An antibody Fv against the SPP1 head-tail adaptor

The target is the head-tail adaptor of bacteriophage SPP1, or possibly one domain of it. The site combines a helical face with a neighbouring strand.

Target sequence: MLVQLLFSIFIKIIKTKQIMAKKTFKDTDGTSFQDVVITTSVANLTKIFGEPDNNNTGEDKVNFVWDMETDEGNVFTIYDWKVGRPLDLDEPVEWHIGARSRSIASDASYEILRELGNLFD

Starting Fv: VH: QVQLVQSGSELKKPGASVRISCKASGYTFTKYYINWVRQAPGQGLEWMGWIHADTGKTTYAQAFTGRFVFSLDTSVNTAYLQINSLEAGDTAVYYCARPKNQYSPYFDYWGQGTLVTVSS VL: QSALTQPPSASGSPGQSVTISCTGTSSEVGNLEFVSWYQQHPGSAPKLIIYEVSKRASGVPDRFSGSKSGNTASLTVSGLQAEDEADYYCSSYLNNFRYVFGGGTKLTVL

Backbone model:
Amino acid sequence: MLVQLLFSIFIKIIKTKQIMAKKTFKDTDGTSFQDVVITTSVANLTKIFGEPDNNNTGEDKVNFVWDMETDEGNVFTIYDWKVGRPLDLDEPVEWHIGARSRSIASDASYEILRELGNLFD
Amino acid sequence: QVQLVQSGSELKKPGASVRISCKASGYTFTKYYINWVRQAPGQGLEWMGWIHADTGKTTYAQAFTGRFVFSLDTSVNTAYLQINSLEAGDTAVYYCARPKNQYSPYFDYWGQGTLVTVSS
Amino acid sequence: QSALTQPPSASGSPGQSVTISCTGTSSEVGNLEFVSWYQQHPGSAPKLIIYEVSKRASGVPDRFSGSKSGNTASLTVSGLQAEDEADYYCSSYLNNFRYVFGGGTKLTVL
């Protein structure tokens, strides 16, 4: 009885504490756009992953960048590309996923989408 | 309650056009994609694409680029599917569907379907 | 020709269990992280029964369960009942907010 209850709670805790994508200090050299995108707002990504690197003036090729790693530790970036104006924090933006391979970018997009889904549940 | 209510069945001749409506209620219409799904008689489901109710941005599956047009009227919370230059192969039930939330990659809410019959 | 392959049919007797497979045939479906299952009775719209591989939609009995291994997702219906006789479709997210359905499986309750 008690042992089975503790095991059930332990299994539930493991499931609810899934490892997720996070900001990284790892080197992002060699990442490039992998033809994978996610559409959401700056505000949503900030709620999930914290503050990006940003210069939201519209004068640079990007307004916002998150340097990230997947739950397996693979590096990727999230950035807007050549929007040409400052972004409102709540507007939907098509974010580019930079990675060293399409497979990493795909894994990243699934992890981001899972967190976005959880945020709005 | 979230509801998607579609327009009634249509009987059309080849070469005509048809417009199917999908009226949404019970939620904030502009926060979600409306997806369209085709099912020909005796066949499986085919994802056709979506339209984002806020931006009007569309994506079409490759087989549906051309004669198939998604549109909106946000003043009445309605999405539309227009099929131009109807062919006999367009005979099918057409469904609209919405995800569970705006980022969920599965369709929890479905319209009842609209049968379009193209017959000469 | 779909990126998701299902057997065209499956059958079982009342009270038994049946498993329906859904196999990714393209690199674009990846590891099937976002597989869902839909039940469709004749004349009715599809109904979501399983999402995110193994989560049951609201109101779906726990005799419906989902799992995956490698590039194959599975729907298991245990304790078969007559009303489970229906068509079953798997679906997967593809990157960039695109989707694909499997070809469908007709489940017959004998």
């Amino acid at each position: 009885m008690l042992v089975q209850l503790l095991f059930s709670i332990f299994i539930k805790i493991i499931k609810t504490k899934q490892i997720m994508a996070k900001k990284t200090f790892k080197d992002t050299d060699g990442t490039s756009f992998q033809d994978v995108v996610i559409t959401t707002s700056v505000a949503n990504l900030t709620k999930i992953f914290g503050e990006p690197d940003n210069n939201n003036t519209g004068e640079d090729k990007v307004n916002f960048v998150w340097d990230m790693e997947t739950d397996e530790g693979n590096v990727f970036t999230i950035y807007d590309w050549k929007v040409g104006r400052p972004l409102d924090l709540d507007e939907p933006v098509e974010w580019h996923i930079g990675a060293r391979s399409r497979s990493i970018a795909s894994d990243a997009s699934y992890e981001i989408l899972r967190e976005l889904g959880n945020l709005f549940d | 309650q979230v509801q998607l209510v579609q327009s009634g069945s249509e009987l059309k001749k080849p070469g005509a056009s048809v417009r199917i409506s999908c009226k949404a209620s019970g939620y904030t219409f502009t926060k979600y994609y409306i997806n369209w799904v085709r099912q020909a008689p005796g066949q499986g489901l085919e994802w056709m694409g979506w339209i984002h109710a806020d931006t009007g941005k569309t994506t079409y599956a490759q087989a549906f680029t051309g004669r198939f047009v998604f549109s909106l009227d946000t003043s009445v919370n309605t999405a539309y599917l227009q099929i131009n230059s109807l062919e006999a192969g367009d005979t099918a039930v057409y469904y609209c569907a919405r995800p569970k939330n705006q980022y969920s990659p599965y369709f929890d809410y479905w319209g009842q379907g609209t049968l379009v019959t193209v017959s000469s | 020709q779909s990126a998701l392959t299902q057997p065209p049919s499956a059958s079982g007797s009342p009270g038994q269990s049946v498993t329906i497979s859904c196999t990714g045939t393209s690199s674009e479906v990846g590891n099937l992280e976002f597989v869902s299952w839909y039940q469709q009775h004749p004349g009715s719209a599809p109904k979501l029964i399983i999402y995110e591989v193994s989560k049951r939609a609201s109101g779906v009995p726990d005799r419906f369960s989902g799992s995956k291994s490698g590039n194959t997702a599975s729907l298991t219906v245990s304790g078969l009942q007559a009303e489970d006789e229906a068509d079953y479709y798997c679906s997967s997210y593809l990157n960039n907010f695109r989707y694909v359905f499997g070809g469908g499986t007709k489940l017959t309750v004998l």

Numbering runs sequentially along each chain. No experiment backs the structures or outcomes here; all are predictions.

On the target's helix, Y110, L113, L116 and F120 offer hydrophobic surface beside charged R114, while the strand from V36 to T40 exposes backbone for hydrogen bonding. In the starting design, heavy-chain CDR3 covers the F120 end, light-chain CDR1 sits over Y110, and light-chain CDR3 spans helix and strand. Each mutant is compared with the incumbent, the best design so far.

The first mutant has heavy-chain Y to L at position 103 and light-chain N to F at position 96. Predicted binding after these edits is much weaker. Heavy-chain Y103 hydrogen-bonds to target T40 and N44 and lies against T40, L113, L116 and F120. Light-chain N96 bonds to the target backbone at D35 and V37. Neither new side chain can make such bonds, which may be why no reliable pose emerges.

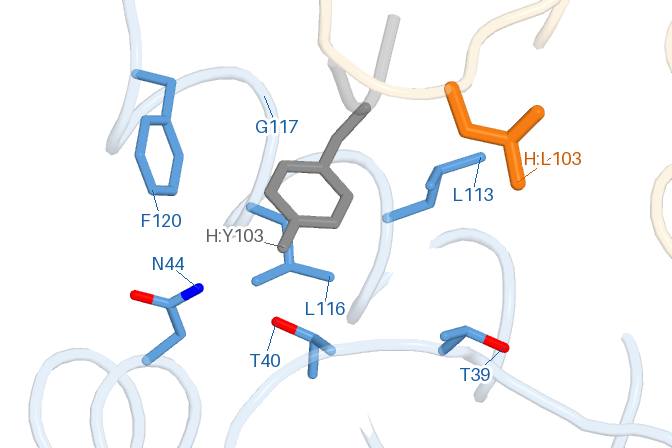
Heavy-chain Y to L at position 103, overlaid on the incumbent's pose near target T40, N44 and L113, with the old side chain gray, the new one orange and target residues blue. These views use one predicted model apiece and draw its polar contacts as dashes; the text follows the consensus of the predictions, so the two can differ.

Next come light-chain F to Y at position 34 and N to S at position 95. Against the incumbent, this mutant loses heavily on predicted affinity. Light-chain F34 rests on target Y110, L113 and R114, where a hydroxyl may be hard to accommodate. Light-chain N95 bonds to target S106 and S109, which serine may be too short to reach. The mutant's placement is too uncertain to check either idea.

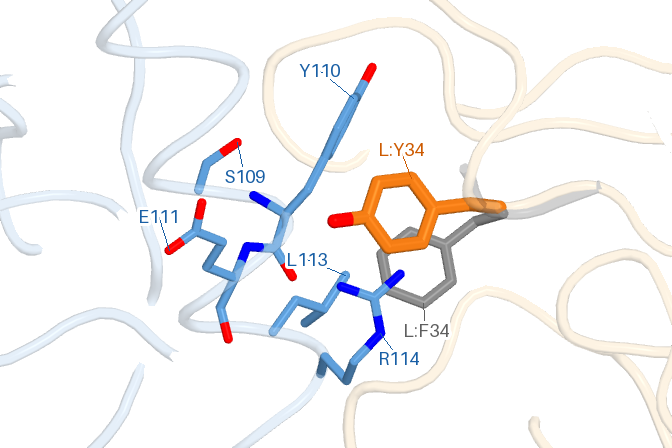
Light-chain F to Y at position 34, overlaid on the incumbent's pose near target Y110, L113 and R114.

Take light-chain E to D at position 28 with N to S at position 96. The way I read the prediction, this is a loss for binding. Light-chain S96 keeps the bond to target V37's backbone but loses the D35 bond and the packing on V37. Light-chain D28 gains a backbone hydrogen bond to target Y110, and light-chain F97 now touches T39, but these apparently don't offset the looser hold on the strand.

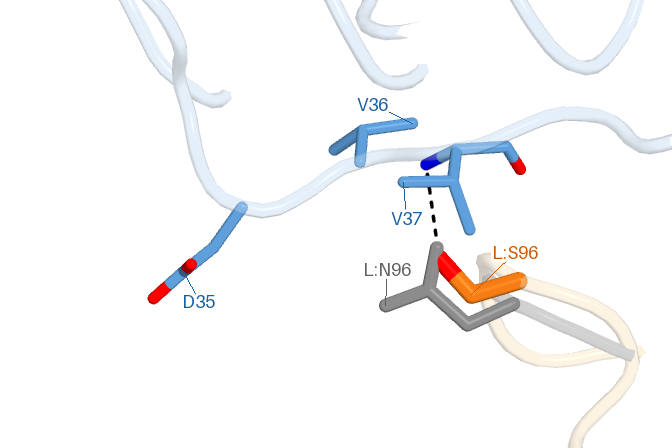
Light-chain N to S at position 96, beside target D35, V36 and V37.

Another mutant pairs heavy-chain Y to V at position 103 with light-chain N to W at position 95. Modelled binding is far weaker, with no dependable pose. Valine lacks tyrosine's reach and hydroxyl, while tryptophan puts a bulky ring where a small amide meets the target's serines. Either could be responsible.

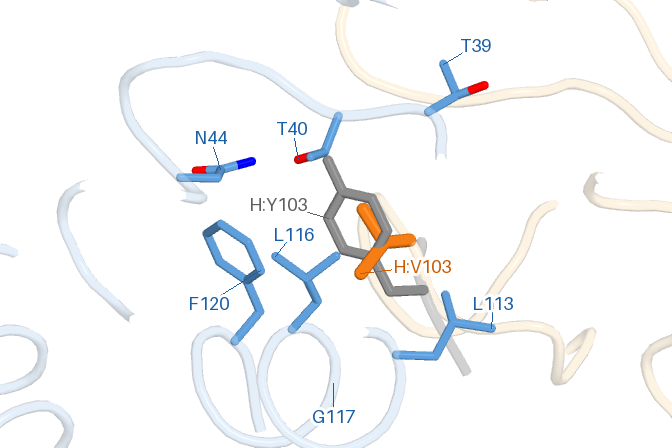
Heavy-chain Y to V at position 103, with target T40, N44, L113 and F120.

Now consider heavy-chain Y to F at position 103 with light-chain E to G at position 52. On computed affinity, the mutant loses to the incumbent by a wide margin, and its pose is unresolved. Phenylalanine keeps the ring but drops the hydroxyl, and light-chain E52 only grazes target R114 to begin with. I suspect the hydroxyl matters, although glycine could also loosen the light-chain loop.

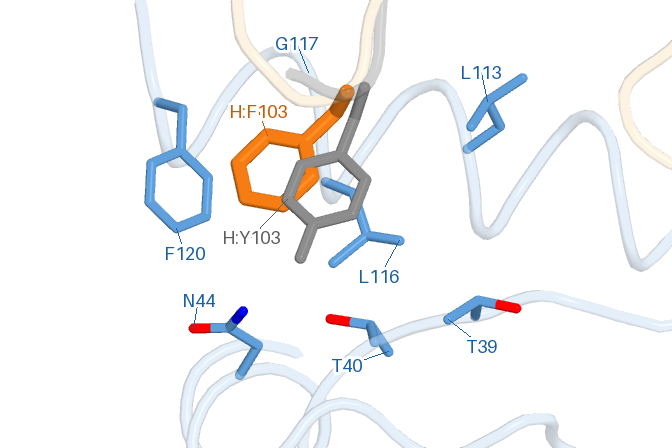
Heavy-chain Y to F at position 103, overlaid on the incumbent's pose near target T40, N44 and F120.

Then there is heavy-chain S to L at position 104 with light-chain F to Y at position 97. I read this as a predicted gain for binding, and both edits carry forward. Heavy-chain S104 has no lasting contact, whereas leucine settles on target G117, whose lack of a side chain leaves room. Light-chain Y97 keeps the ring contacts with target I38 and L113 and adds a hydrogen bond to the T39 backbone. Together these seem to outweigh heavy-chain N101 slipping off target F120 and heavy-chain P105 off L113.

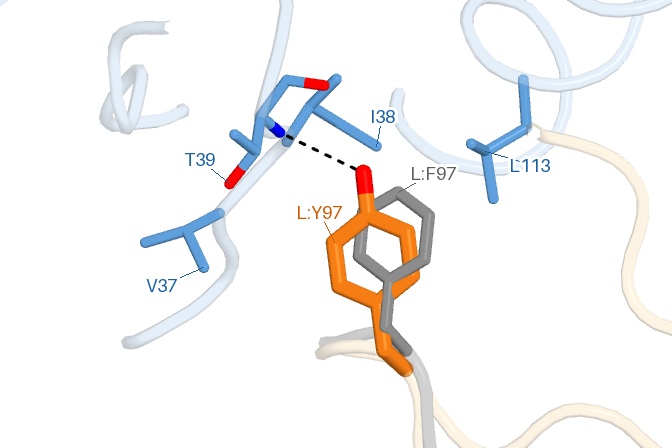
Light-chain F to Y at position 97, beside target I38, T39 and L113.

With heavy-chain N to V at position 101 and light-chain Y to N at position 97, expected binding is much weaker. Heavy-chain V101 touches target F120 but gives up bonds to the G117 backbone and D121. Light-chain N97 bonds to target T39 but leaves I38 and L113. Heavy-chain Y103 also loses both hydrogen bonds and its L116 contact, and new heavy-chain contacts at target T39 and P92 suggest the Fv has shifted.

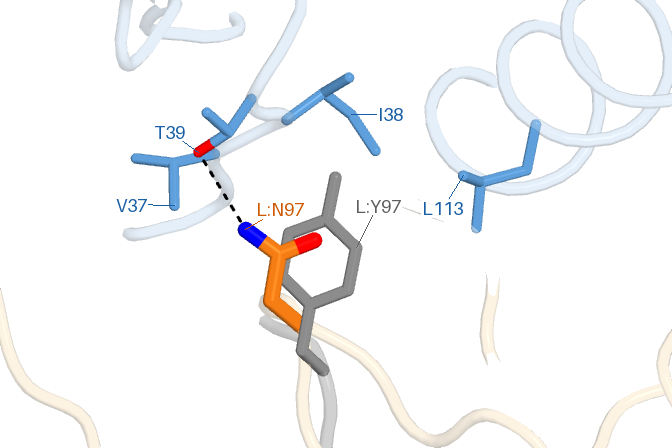
Light-chain Y to N at position 97, beside target I38, T39 and L113.

The next mutant carries light-chain N to R at position 31 and Y to V at position 93. It loses to the incumbent on predicted affinity. Light-chain N31 hardly reaches target D107, while arginine forms salt bridges with D71, E72, D107 and E111. However, light-chain V93 keeps only target Y110 of the tyrosine's two partners, losing L113. Among other rearrangements, heavy-chain N101 loses its bond to target G117. Exposed salt bridges compete with water and may be poor compensation.

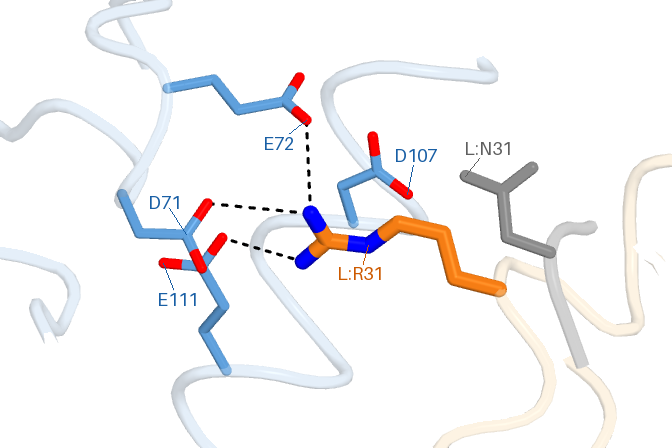
Light-chain N to R at position 31, with target D71, E72, D107 and E111.

What about heavy-chain P to R at position 105 with light-chain F to Y at position 34? As modelled, I see a large loss for binding. Light-chain Y34 retains target Y110 but loses L113 and R114. Heavy-chain R105 reaches L113, which the proline no longer touches, though removing proline may relax the loop. Target D121 exchanges its bond to heavy-chain N101 for a salt bridge with heavy-chain K100. Both mutants with light-chain Y34 fare badly, so I suspect the hydroxyl fits poorly.

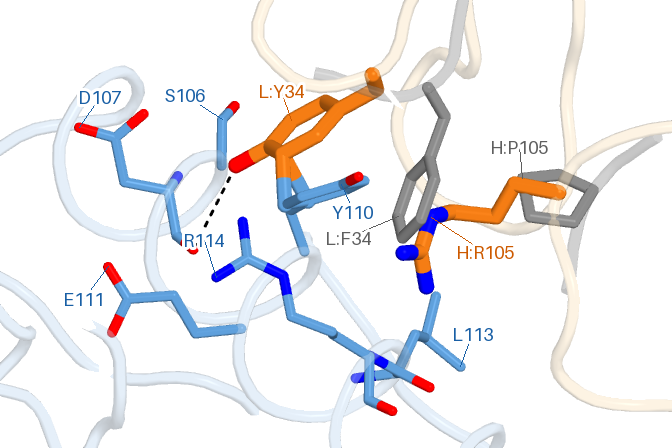
Light-chain F to Y at position 34 and heavy-chain P to R at position 105, near target Y110, L113 and R114.

After light-chain G to R at position 30 and N to F at position 96, predicted binding is far weaker, and no convincing pose appears. Light-chain G30 has no regular target contact, though it may help its loop turn. Phenylalanine again removes the amide facing the target's strand, my likelier explanation.

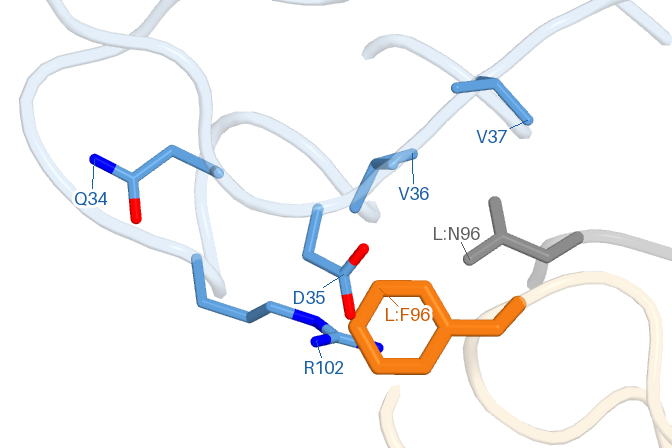
Light-chain N to F at position 96, overlaid on the incumbent's pose near target D35, V36 and V37.

Combine heavy-chain L to I at position 104 with light-chain Y to H at position 97, and the incumbent wins on computed affinity. Isoleucine still covers target G117. Histidine keeps the T39 backbone bond but loses I38 and L113. As with asparagine, hydrogen bonding alone seems insufficient at light-chain position 97.

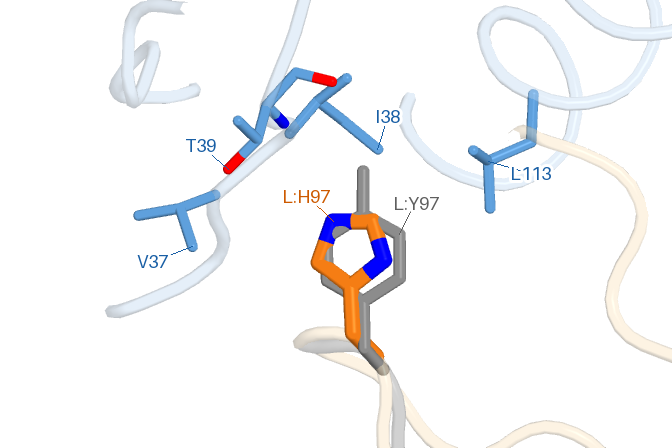
Light-chain Y to H at position 97, beside target I38, T39 and L113.

Next are heavy-chain Y to R at position 106 and light-chain E to S at position 33. To my eye the prediction is a gain for binding, and both edits stay. Neither heavy-chain residue holds a target contact. Light-chain S33 still touches target Y110 but gives up glutamate's salt bridge to R114. Heavy-chain N101 also loses target D121, and light-chain Y97 loses L113. These contacts don't explain the gain, though a more positive Fv might suit this acidic target.

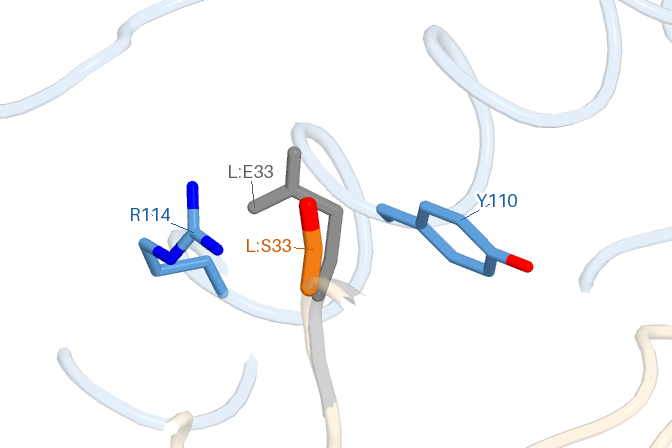
Light-chain E to S at position 33, beside target Y110 and R114.

With heavy-chain N to F at position 101 and light-chain E to D at position 52, modelled binding is much weaker. In this incumbent, heavy-chain N101 touches target F120 again and light-chain E52 forms a salt bridge with R114. The shorter aspartate loses that bridge. Phenylalanine keeps F120 but drops the G117 backbone bond, and heavy-chain Y103 loses its bond to target N44. As with valine, a greasy contact seems a poor substitute for the amide.

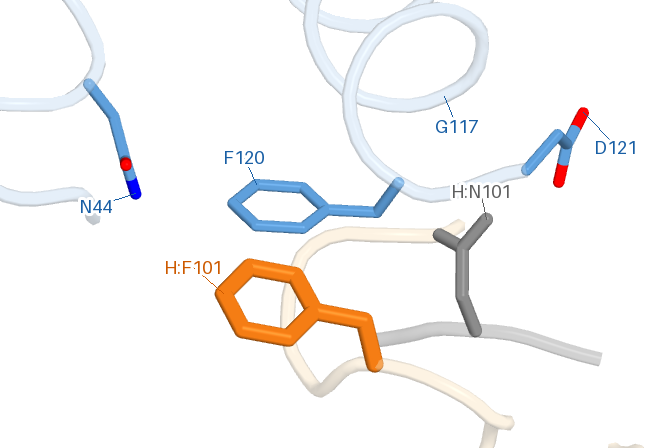
Heavy-chain N to F at position 101, near target G117, F120 and D121.

Now take heavy-chain F to S at position 29 and A to T at position 53. This mutant beats the incumbent on predicted affinity, so both edits are kept. Neither position contacts the target steadily, before or after. Heavy-chain T55 newly rests on target P92, so a change in loop shape is plausible, but the contacts say little more.

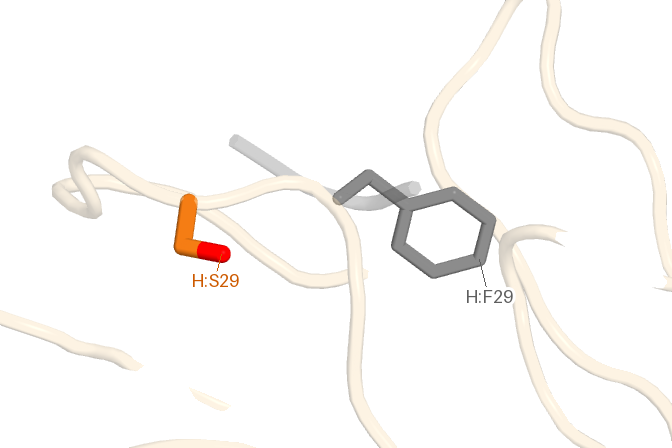
Heavy-chain F to S at position 29, with the old binder overlaid on the new pose and no target residue near enough to draw.

Another mutant has light-chain L to H at position 32 and N to K at position 95. I read the prediction as a major loss for binding. Light-chain L32 covers target I19, D107 and Y110, while histidine keeps only Y110. Light-chain K95 leaves target V36 and S106 for a backbone bond and salt bridge with D35, bringing its charge close to the positive R102. Light-chain Y97 regains target L113, but light-chain E52 loses its R114 bridge. Lost packing and charge repulsion probably both contribute.

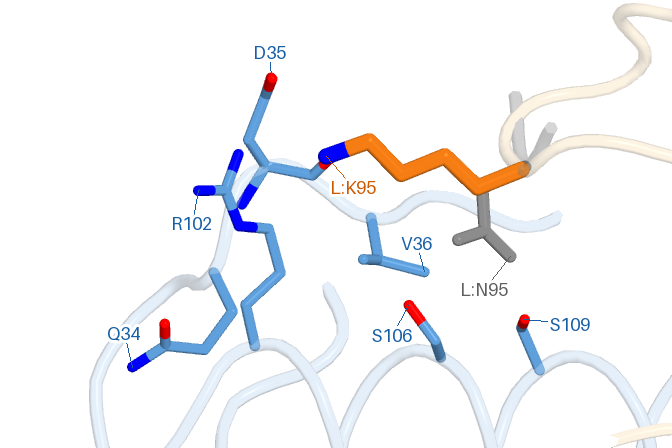
Light-chain N to K at position 95, near target D35, R102 and S106.

The best design overall carries heavy-chain F29S, A53T, S104L and Y106R with light-chain E33S and F97Y. It is predicted to bind far better than the start, with a confidently modelled interface.

Final Fv: VH: QVQLVQSGSELKKPGASVRISCKASGYTSTKYYINWVRQAPGQGLEWMGWIHTDTGKTTYAQAFTGRFVFSLDTSVNTAYLQINSLEAGDTAVYYCARPKNQYLPRFDYWGQGTLVTVSS VL: QSALTQPPSASGSPGQSVTISCTGTSSEVGNLSFVSWYQQHPGSAPKLIIYEVSKRASGVPDRFSGSKSGNTASLTVSGLQAEDEADYYCSSYLNNYRYVFGGGTKLTVL

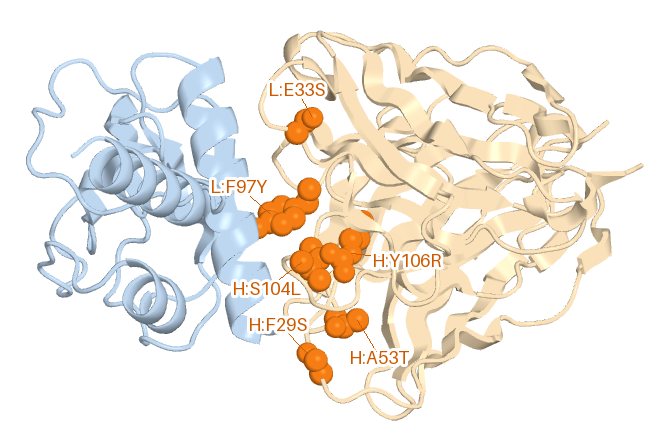
The final complex, with the target pale blue, the binder pale orange and side chains that differ from the start as orange spheres.

Since every edit comes with a partner, single-position preferences remain inferences. On the heavy chain, the predictions favor Y103, with its ring on target L113, L116 and F120 and its hydroxyl toward T40 and N44. They also favor an amide at 101 and leucine at 104, both facing target G117. Heavy-chain K57 and K100 add salt bridges to target E94 and D121.

On the light chain, they favor hydrophobic cover for target Y110 and L113 from L32, F34 and Y93, and a glutamate at 52 long enough to reach target R114. Along the target's strand, they favor asparagines at light-chain 95 and 96 and a tyrosine at 97 that both packs and hydrogen-bonds. They argue against replacing hydrogen-bonding side chains with purely greasy ones, adding a hydroxyl at light-chain 34, placing positive charge near target R102, or trading away packing for exposed salt bridges.